Designing a nanobody against a CbiX/SirB domain

A glycine sits within a helix at this binding site, leaving a patch with no side chain among charged neighbours. The target is a CbiX/SirB N-terminal domain-containing protein from Gammaproteobacteria.

Target sequence: MKSLVIVAHGSRRQASNEEVKVLAAKVEQHLPSGFSGVKVAFLELASPSIEATIDACYEEGASEVVVLPYFLSEGTHVAKDVPSEVGKAMDKWPDKKIDIVPHIGSLDSMIDLILSVCTTAD

Starting nanobody: EVQLVESGGGLVQTGGSLRLSCTASGSISSFFIMGWYRQVPGTQYELVAGIRNDGTLKYEDSVKGRFTISRDNAKNTLYLQMNSLKPEDTGMYYCAGRKLRGGEASWGQGTQVTVSS

The two are predicted to dock like this:
Amino acid sequence: MKSLVIVAHGSRRQASNEEVKVLAAKVEQHLPSGFSGVKVAFLELASPSIEATIDACYEEGASEVVVLPYFLSEGTHVAKDVPSEVGKAMDKWPDKKIDIVPHIGSLDSMIDLILSVCTTAD
Amino acid sequence: EVQLVESGGGLVQTGGSLRLSCTASGSISSFFIMGWYRQVPGTQYELVAGIRNDGTLKYEDSVKGRFTISRDNAKNTLYLQMNSLKPEDTGMYYCAGRKLRGGEASWGQGTQVTVSS
Repeated sequence: MKSLVIVAHGSRRQASNEEVKVLAAKVEQHLPSGFSGVKVAFLELASPSIEATIDACYEEGASEVVVLPYFLSEGTHVAKDVPSEVGKAMDKWPDKKIDIVPHIGSLDSMIDLILSVCTTAD
Repeated sequence: EVQLVESGGGLVQTGGSLRLSCTASGSISSFFIMGWYRQVPGTQYELVAGIRNDGTLKYEDSVKGRFTISRDNAKNTLYLQMNSLKPEDTGMYYCAGRKLRGGEASWGQGTQVTVSS
């Protein structure tokens, strides 16, 4: 079974972190077959960390973790910092699958999401 | 798919040295992380030494100061220099590489290191 890990930057403003957690809970309710859960990790300024979250997934019995960087663009956090933190888990779990997918802002579905603001999708 | 082949293992006495090599069928610069792992039978793999594409190094505490990981991108080869070997270093040593995307690590077949007292 796969676990989805949504990685956000993290914020000292708790409401911001809670918004990501609420989104993750909604996503979990609609998971396709093959996925057993969704977790949220933060790069900095909030708990849990990326490494700790991935550890928890494997400790709970996941065979694969899919990491989704919850960032709109490919800045230093997407290009370097998130991979660096995931690499700590890669070192610890060499026989488990970890895949960092493209950040959410780069997905083709983002085009449709943005355009939905421009139309009366009634 | 990049294939990895280890060599350089063998029997050595306590205090001796070995140099392990891991030669890739393709460019090792395509790996985000490469490392040497060892396995004691019945246990999980343990990272012995790792190197990232940015040069960041990691060593298991028990090998720090005795083992040195390095790579030669021109030769597509990862090395592990093992000095001051102890009987507890005995095990099967595996080279592994992992790309940033693609899910699974690429593993070699392993090379046996045996340290006699």

All structures here are computed, and every outcome is judged from the modelled interface rather than measured. Numbering is sequential along each chain, not an antibody scheme, and residues belong to the binder unless assigned to the target. The template is the best design so far.

Problem 1. How does R52Y/N53S/L100P compare with the starting template in affinity? Solution. It is predicted to outperform it and becomes the template. In CDR2, Y52 trades arginine's salt bridge with target D91 for a hydrogen bond and lies along target S84, G87 and K88. S53 gains hydrogen bonds to the backbone of target K80 and S84. In CDR3, P100 exchanges leucine's packing for a backbone hydrogen bond with target I100. Any of the three may contribute.

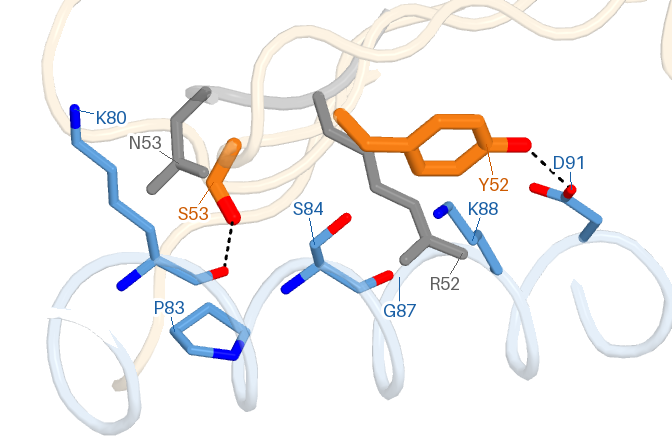
R52Y/N53S near target K80, S84, G87 and D91, with the old binder overlaid on the new pose (old side chains gray, new orange, target blue). Dashes in these pictures mark polar contacts in a single prediction; a bond that most other predictions lack is treated as absent in the text.

Problem 2. Would F32Y/E104Y bind better or worse than the template? Solution. Better, by prediction, and both mutations are kept. In CDR1, Y32 retains phenylalanine's contacts with target P83, V86, G87 and I100. In CDR3, Y104 gives up a salt bridge with target K97 but rests against target K96 and K97, whose long aliphatic stems may suit a ring.

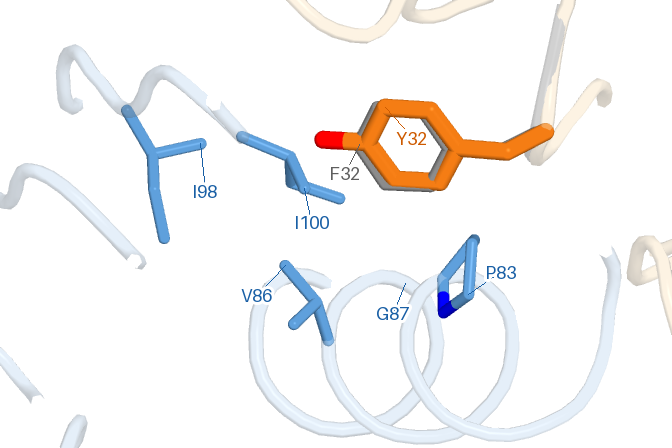
F32Y beside target P83, V86, G87 and I100.

Problem 3. Judge D54Y: does binding drop? Solution. Yes, predicted binding drops sharply. D54 in CDR2 hydrogen-bonds to target S84 and pairs with target K88, whereas the mutant cannot be placed reliably. Those bonds seem worth keeping despite the nearby negative charges of target D81 and E85.

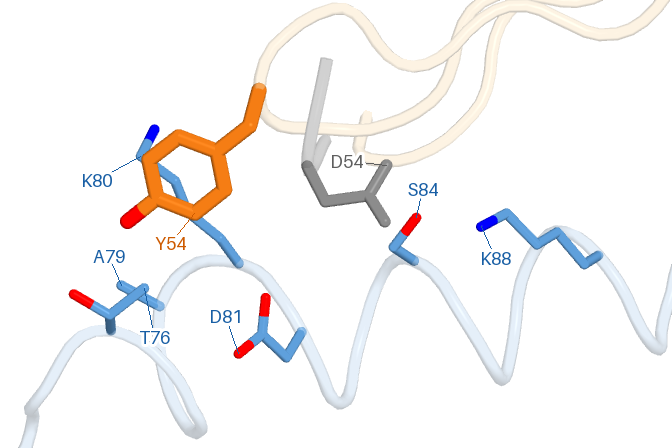
D54Y overlaid on the earlier pose, near target D81, S84 and K88.

Problem 4. Would Y32V/R101Q/Y104H be a step backward? Solution. Yes, modelled binding worsens greatly. V32 reaches only target P83, losing target V86, G87 and I100. H104 keeps target K97 but loses target K96, while Q101 touches target V101 as arginine does. R98 also loses its contact with target I98. The shorter side chains probably cover too little surface.

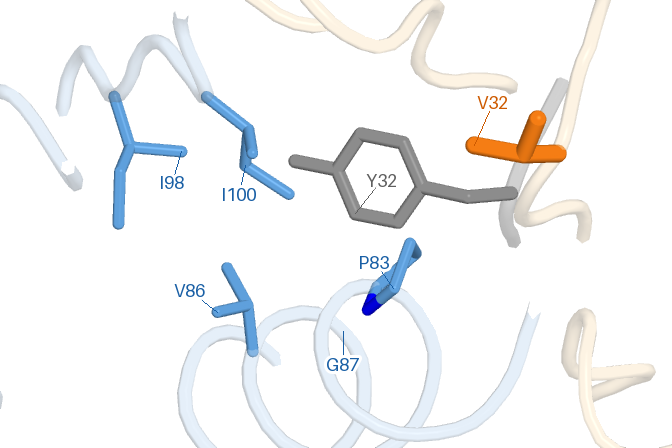
Y32V beside target P83, V86, G87 and I100.

Problem 5. Is the binder improved by S53E/P100W? Solution. It appears not; computed binding is far worse, with no dependable pose. In the template, both positions hydrogen-bond to the target backbone, and larger side chains may prevent so close an approach.

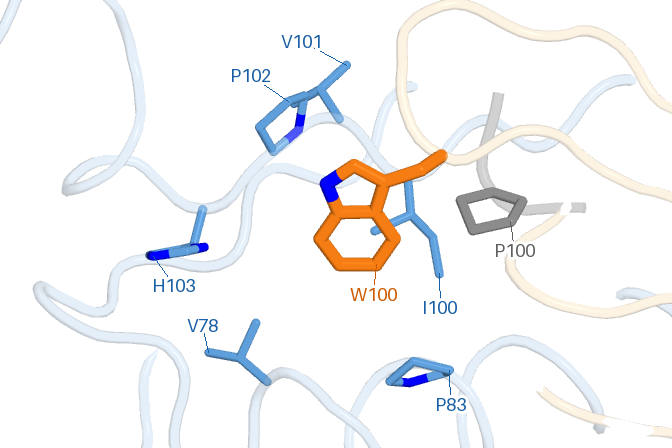
P100W near target P83, I100 and P102.

Problem 6. Should Y52K/T56I/G102P bind worse than the template? Solution. Yes, it is expected to bind much worse, and its placement is uncertain. Lysine removes the ring lying on the target helix, isoleucine lacks the hydroxyl that bonds to target K88, and proline restricts CDR3 where it grazes target D99. Their effects cannot be separated.

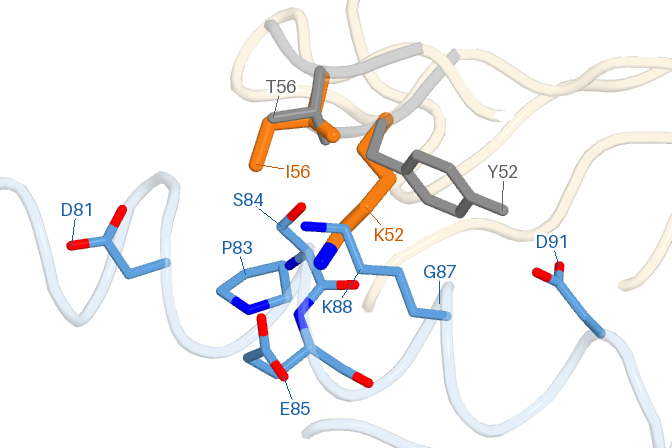
Y52K/T56I overlaid on the earlier pose, near target S84, K88 and D91.

Problem 7. How does T56S compare with the template in affinity? Solution. The predictions match closely, so T56 stays. Serine preserves this CDR2 hydrogen bond to target K88, suggesting that threonine's methyl group adds little.

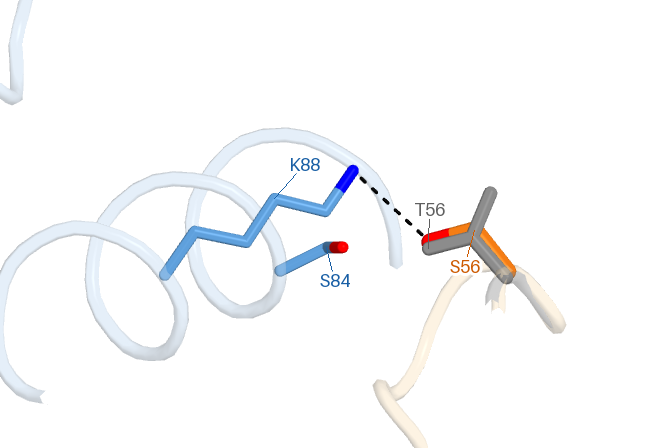
T56S beside target S84 and K88.

Problem 8. Would K58R bind better or worse? Solution. Neither; it is predicted to bind about the same, and K58 stays. Both side chains form a salt bridge from CDR2 to target D91. Arginine also touches target K88 and hydrogen-bonds to its backbone, without evident benefit.

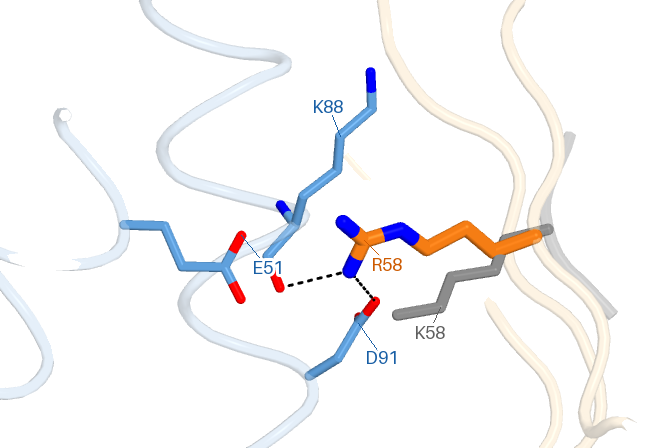
K58R near target E51, K88 and D91.

Problem 9. Judge Y52R/L57I/P100L: does binding drop? Solution. Yes, steeply in the model. R52 recovers its salt bridge with target D91 but no longer lies against target K88. L100 touches target P83 and loses the backbone bond with target I100, while position 57 stays out of steady contact. Although I33 and Y37 gain contacts, Y32 loses target V86, G87 and I100. The mutations may therefore shift how CDR1 sits.

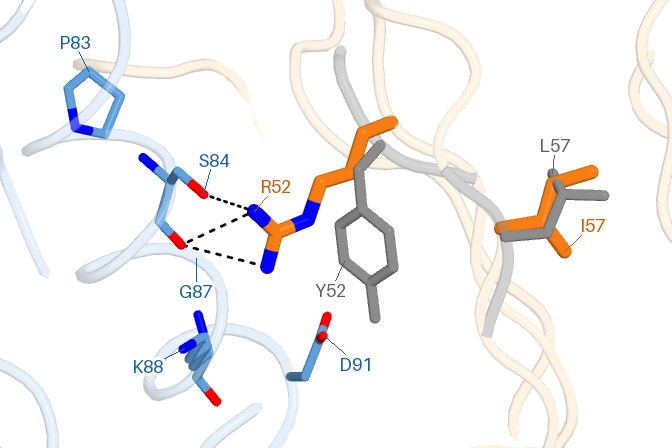
Y52R/L57I near target S84, K88 and D91, with the old binder overlaid on the new pose.

Problem 10. Would S53H/G103I be a step backward? Solution. Yes, a large one by prediction, leaving no trustworthy pose. In the template, the backbone of G103 in CDR3 hydrogen-bonds to target strand residues I98 and D99. A branched side chain could disturb that pairing, or histidine could crowd the helix where serine fits.

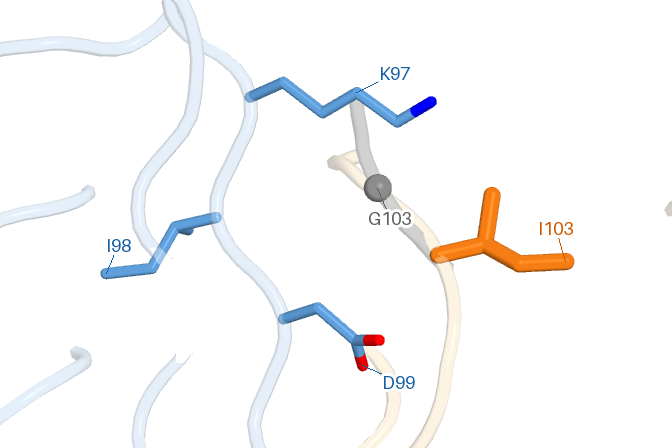
G103I beside target K97, I98 and D99.

Problem 11. Is the binder improved by Y32F/Y52E/G103Y? Solution. It appears not; predicted binding falls heavily and the pose is unresolved. Phenylalanine makes the same contacts as Y32 in an earlier template, so suspicion falls on the others. E52 would put an acid near target D91, and Y103 would add bulk against the target strand.

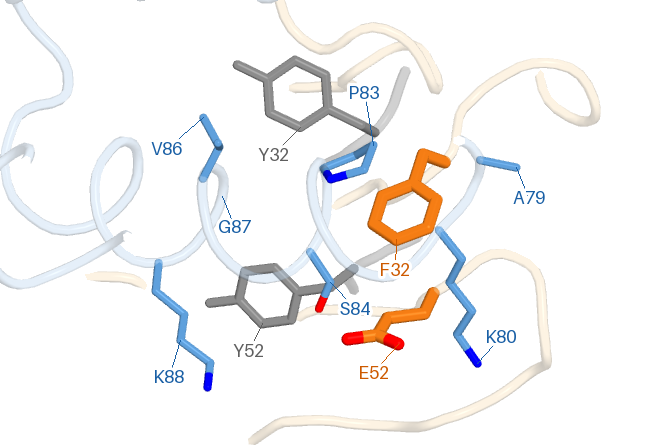
Y32F/Y52E near target P83, S84, V86 and G87.

Problem 12. Should Y52T/S53R/G102Y bind worse than the template? Solution. Yes, far worse as computed, with no reliable placement. Threonine probably cannot span the target helix as Y52 does. Arginine and tyrosine also replace small residues near target K80 and D99 respectively, so crowding is another possible cause.

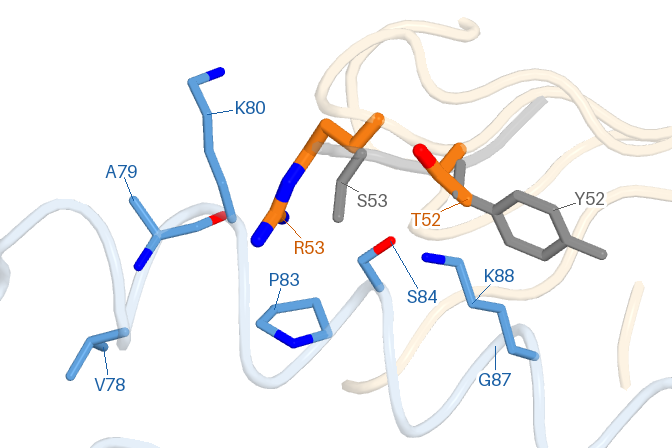
Y52T/S53R overlaid on the earlier pose, near target K80, S84 and G87.

Problem 13. How does Y32D/Y52W compare with the template in affinity? Solution. It is predicted to fall far short, and no convincing pose emerges. Aspartate would bring charge to the nonpolar patch of target P83, V86 and I100. Tryptophan stays aromatic but is bulkier and lacks tyrosine's hydroxyl for bonding to target D91. Either could be responsible.

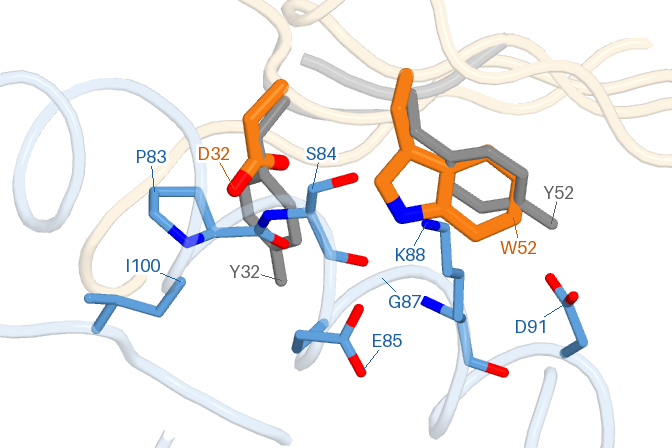
Y32D/Y52W overlaid on the earlier pose, near target P83, G87, D91 and I100.

Problem 14. Would Y52R/P100D bind better or worse? Solution. Much worse in the prediction, which settles on no clear pose. Arginine removes the ring from the target helix, yet still allows a pose in mutant 9. This hints that replacing rigid proline with an acid beside target I100 adds to the harm.

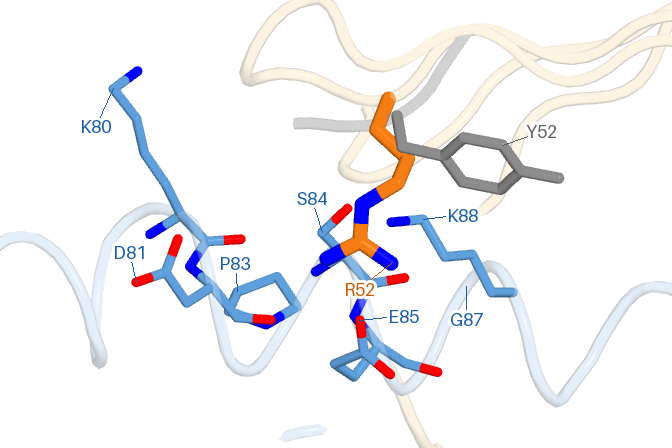
Y52R overlaid on the earlier pose, near target S84, G87 and K88.

Problem 15. Judge I33A: does binding drop? Solution. No, predicted binding climbs, and this mutant becomes the template. Both isoleucine and alanine touch target G87 from CDR1, so the contacts do not explain the gain. Perhaps the smaller side chain fits more easily against the helix.

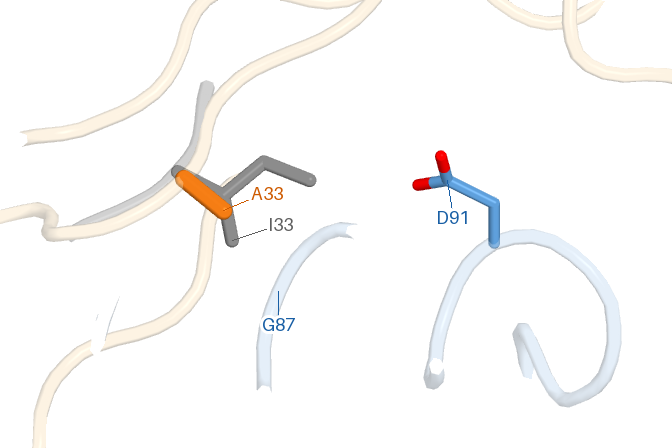
I33A beside target G87 and D91.

Problem 16. Would Y52R/T56P be a step backward? Solution. Yes, modelled binding worsens severely and the placement is doubtful. Both original residues engage target K88, Y52 by packing and T56 by a hydrogen bond. Removing the ring and the hydroxyl may loosen CDR2, and proline could also distort the loop.

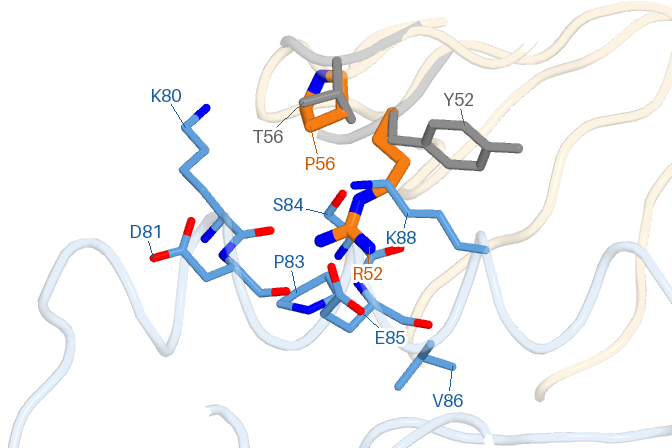
Y52R/T56P overlaid on the earlier pose, near target S84, E85 and K88.

Problem 17. Is the binder improved by D54R? Solution. It appears not; predicted binding is far weaker, without a credible pose. Arginine might seem suited to target D81 and E85, but D54 lies against target K80, bonds to target S84 and pairs with target K88. Taken with D54Y, this suggests that the spot prefers a short, acidic side chain.

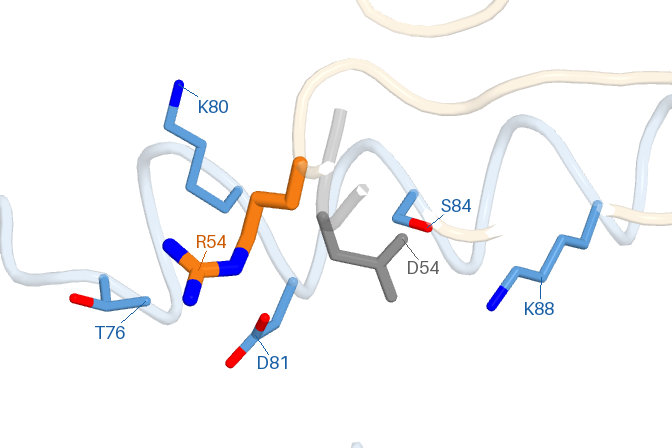
D54R overlaid on the earlier pose, near target K80, D81, S84 and K88.

The best design is mutant 15, which carries F32Y/I33A/R52Y/N53S/L100P/E104Y and is predicted to bind far better than the start, with a confidently modelled interface.

Final sequence: EVQLVESGGGLVQTGGSLRLSCTASGSISSFYAMGWYRQVPGTQYELVAGIYSDGTLKYEDSVKGRFTISRDNAKNTLYLQMNSLKPEDTGMYYCAGRKPRGGYASWGQGTQVTVSS

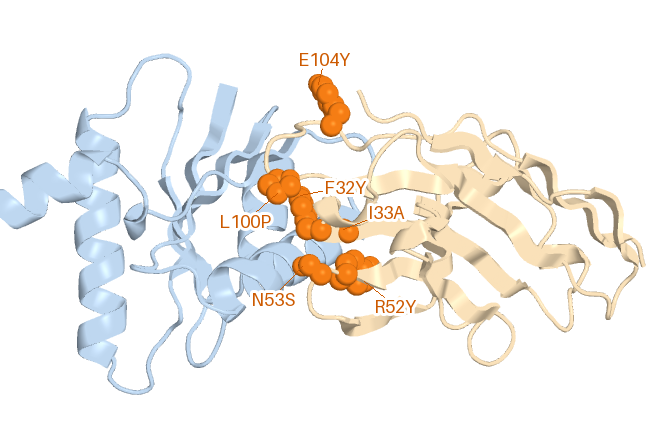
The final complex, with the target pale blue, the binder pale orange and side chains that differ from the start as orange spheres.

Along the target helix, the predictions favor an aromatic ring at binder position 32 over target P83, V86 and G87, a small alanine at 33, and tyrosine at 52 reaching from target S84 to D91. Polar CDR2 residues complete this face: serine at 53 for the helix backbone, aspartate at 54 and either threonine or serine at 56 for target K88, and lysine or arginine at 58 for target D91.

Along the target strand and the loop before it, they favor backbone pairing through P100 and G103, with tyrosine at 104 against target K96 and K97. R98 bonds to the loop's backbone, and framework residues Y37 and W107 rest on target P94, though these three are never varied.

The predictions most directly disfavor replacing D54 with tyrosine or arginine. Combined mutants, where blame is less certain, also argue against removing the ring at 32, replacing Y52 or P100, and putting larger residues at 53, 102 or 103.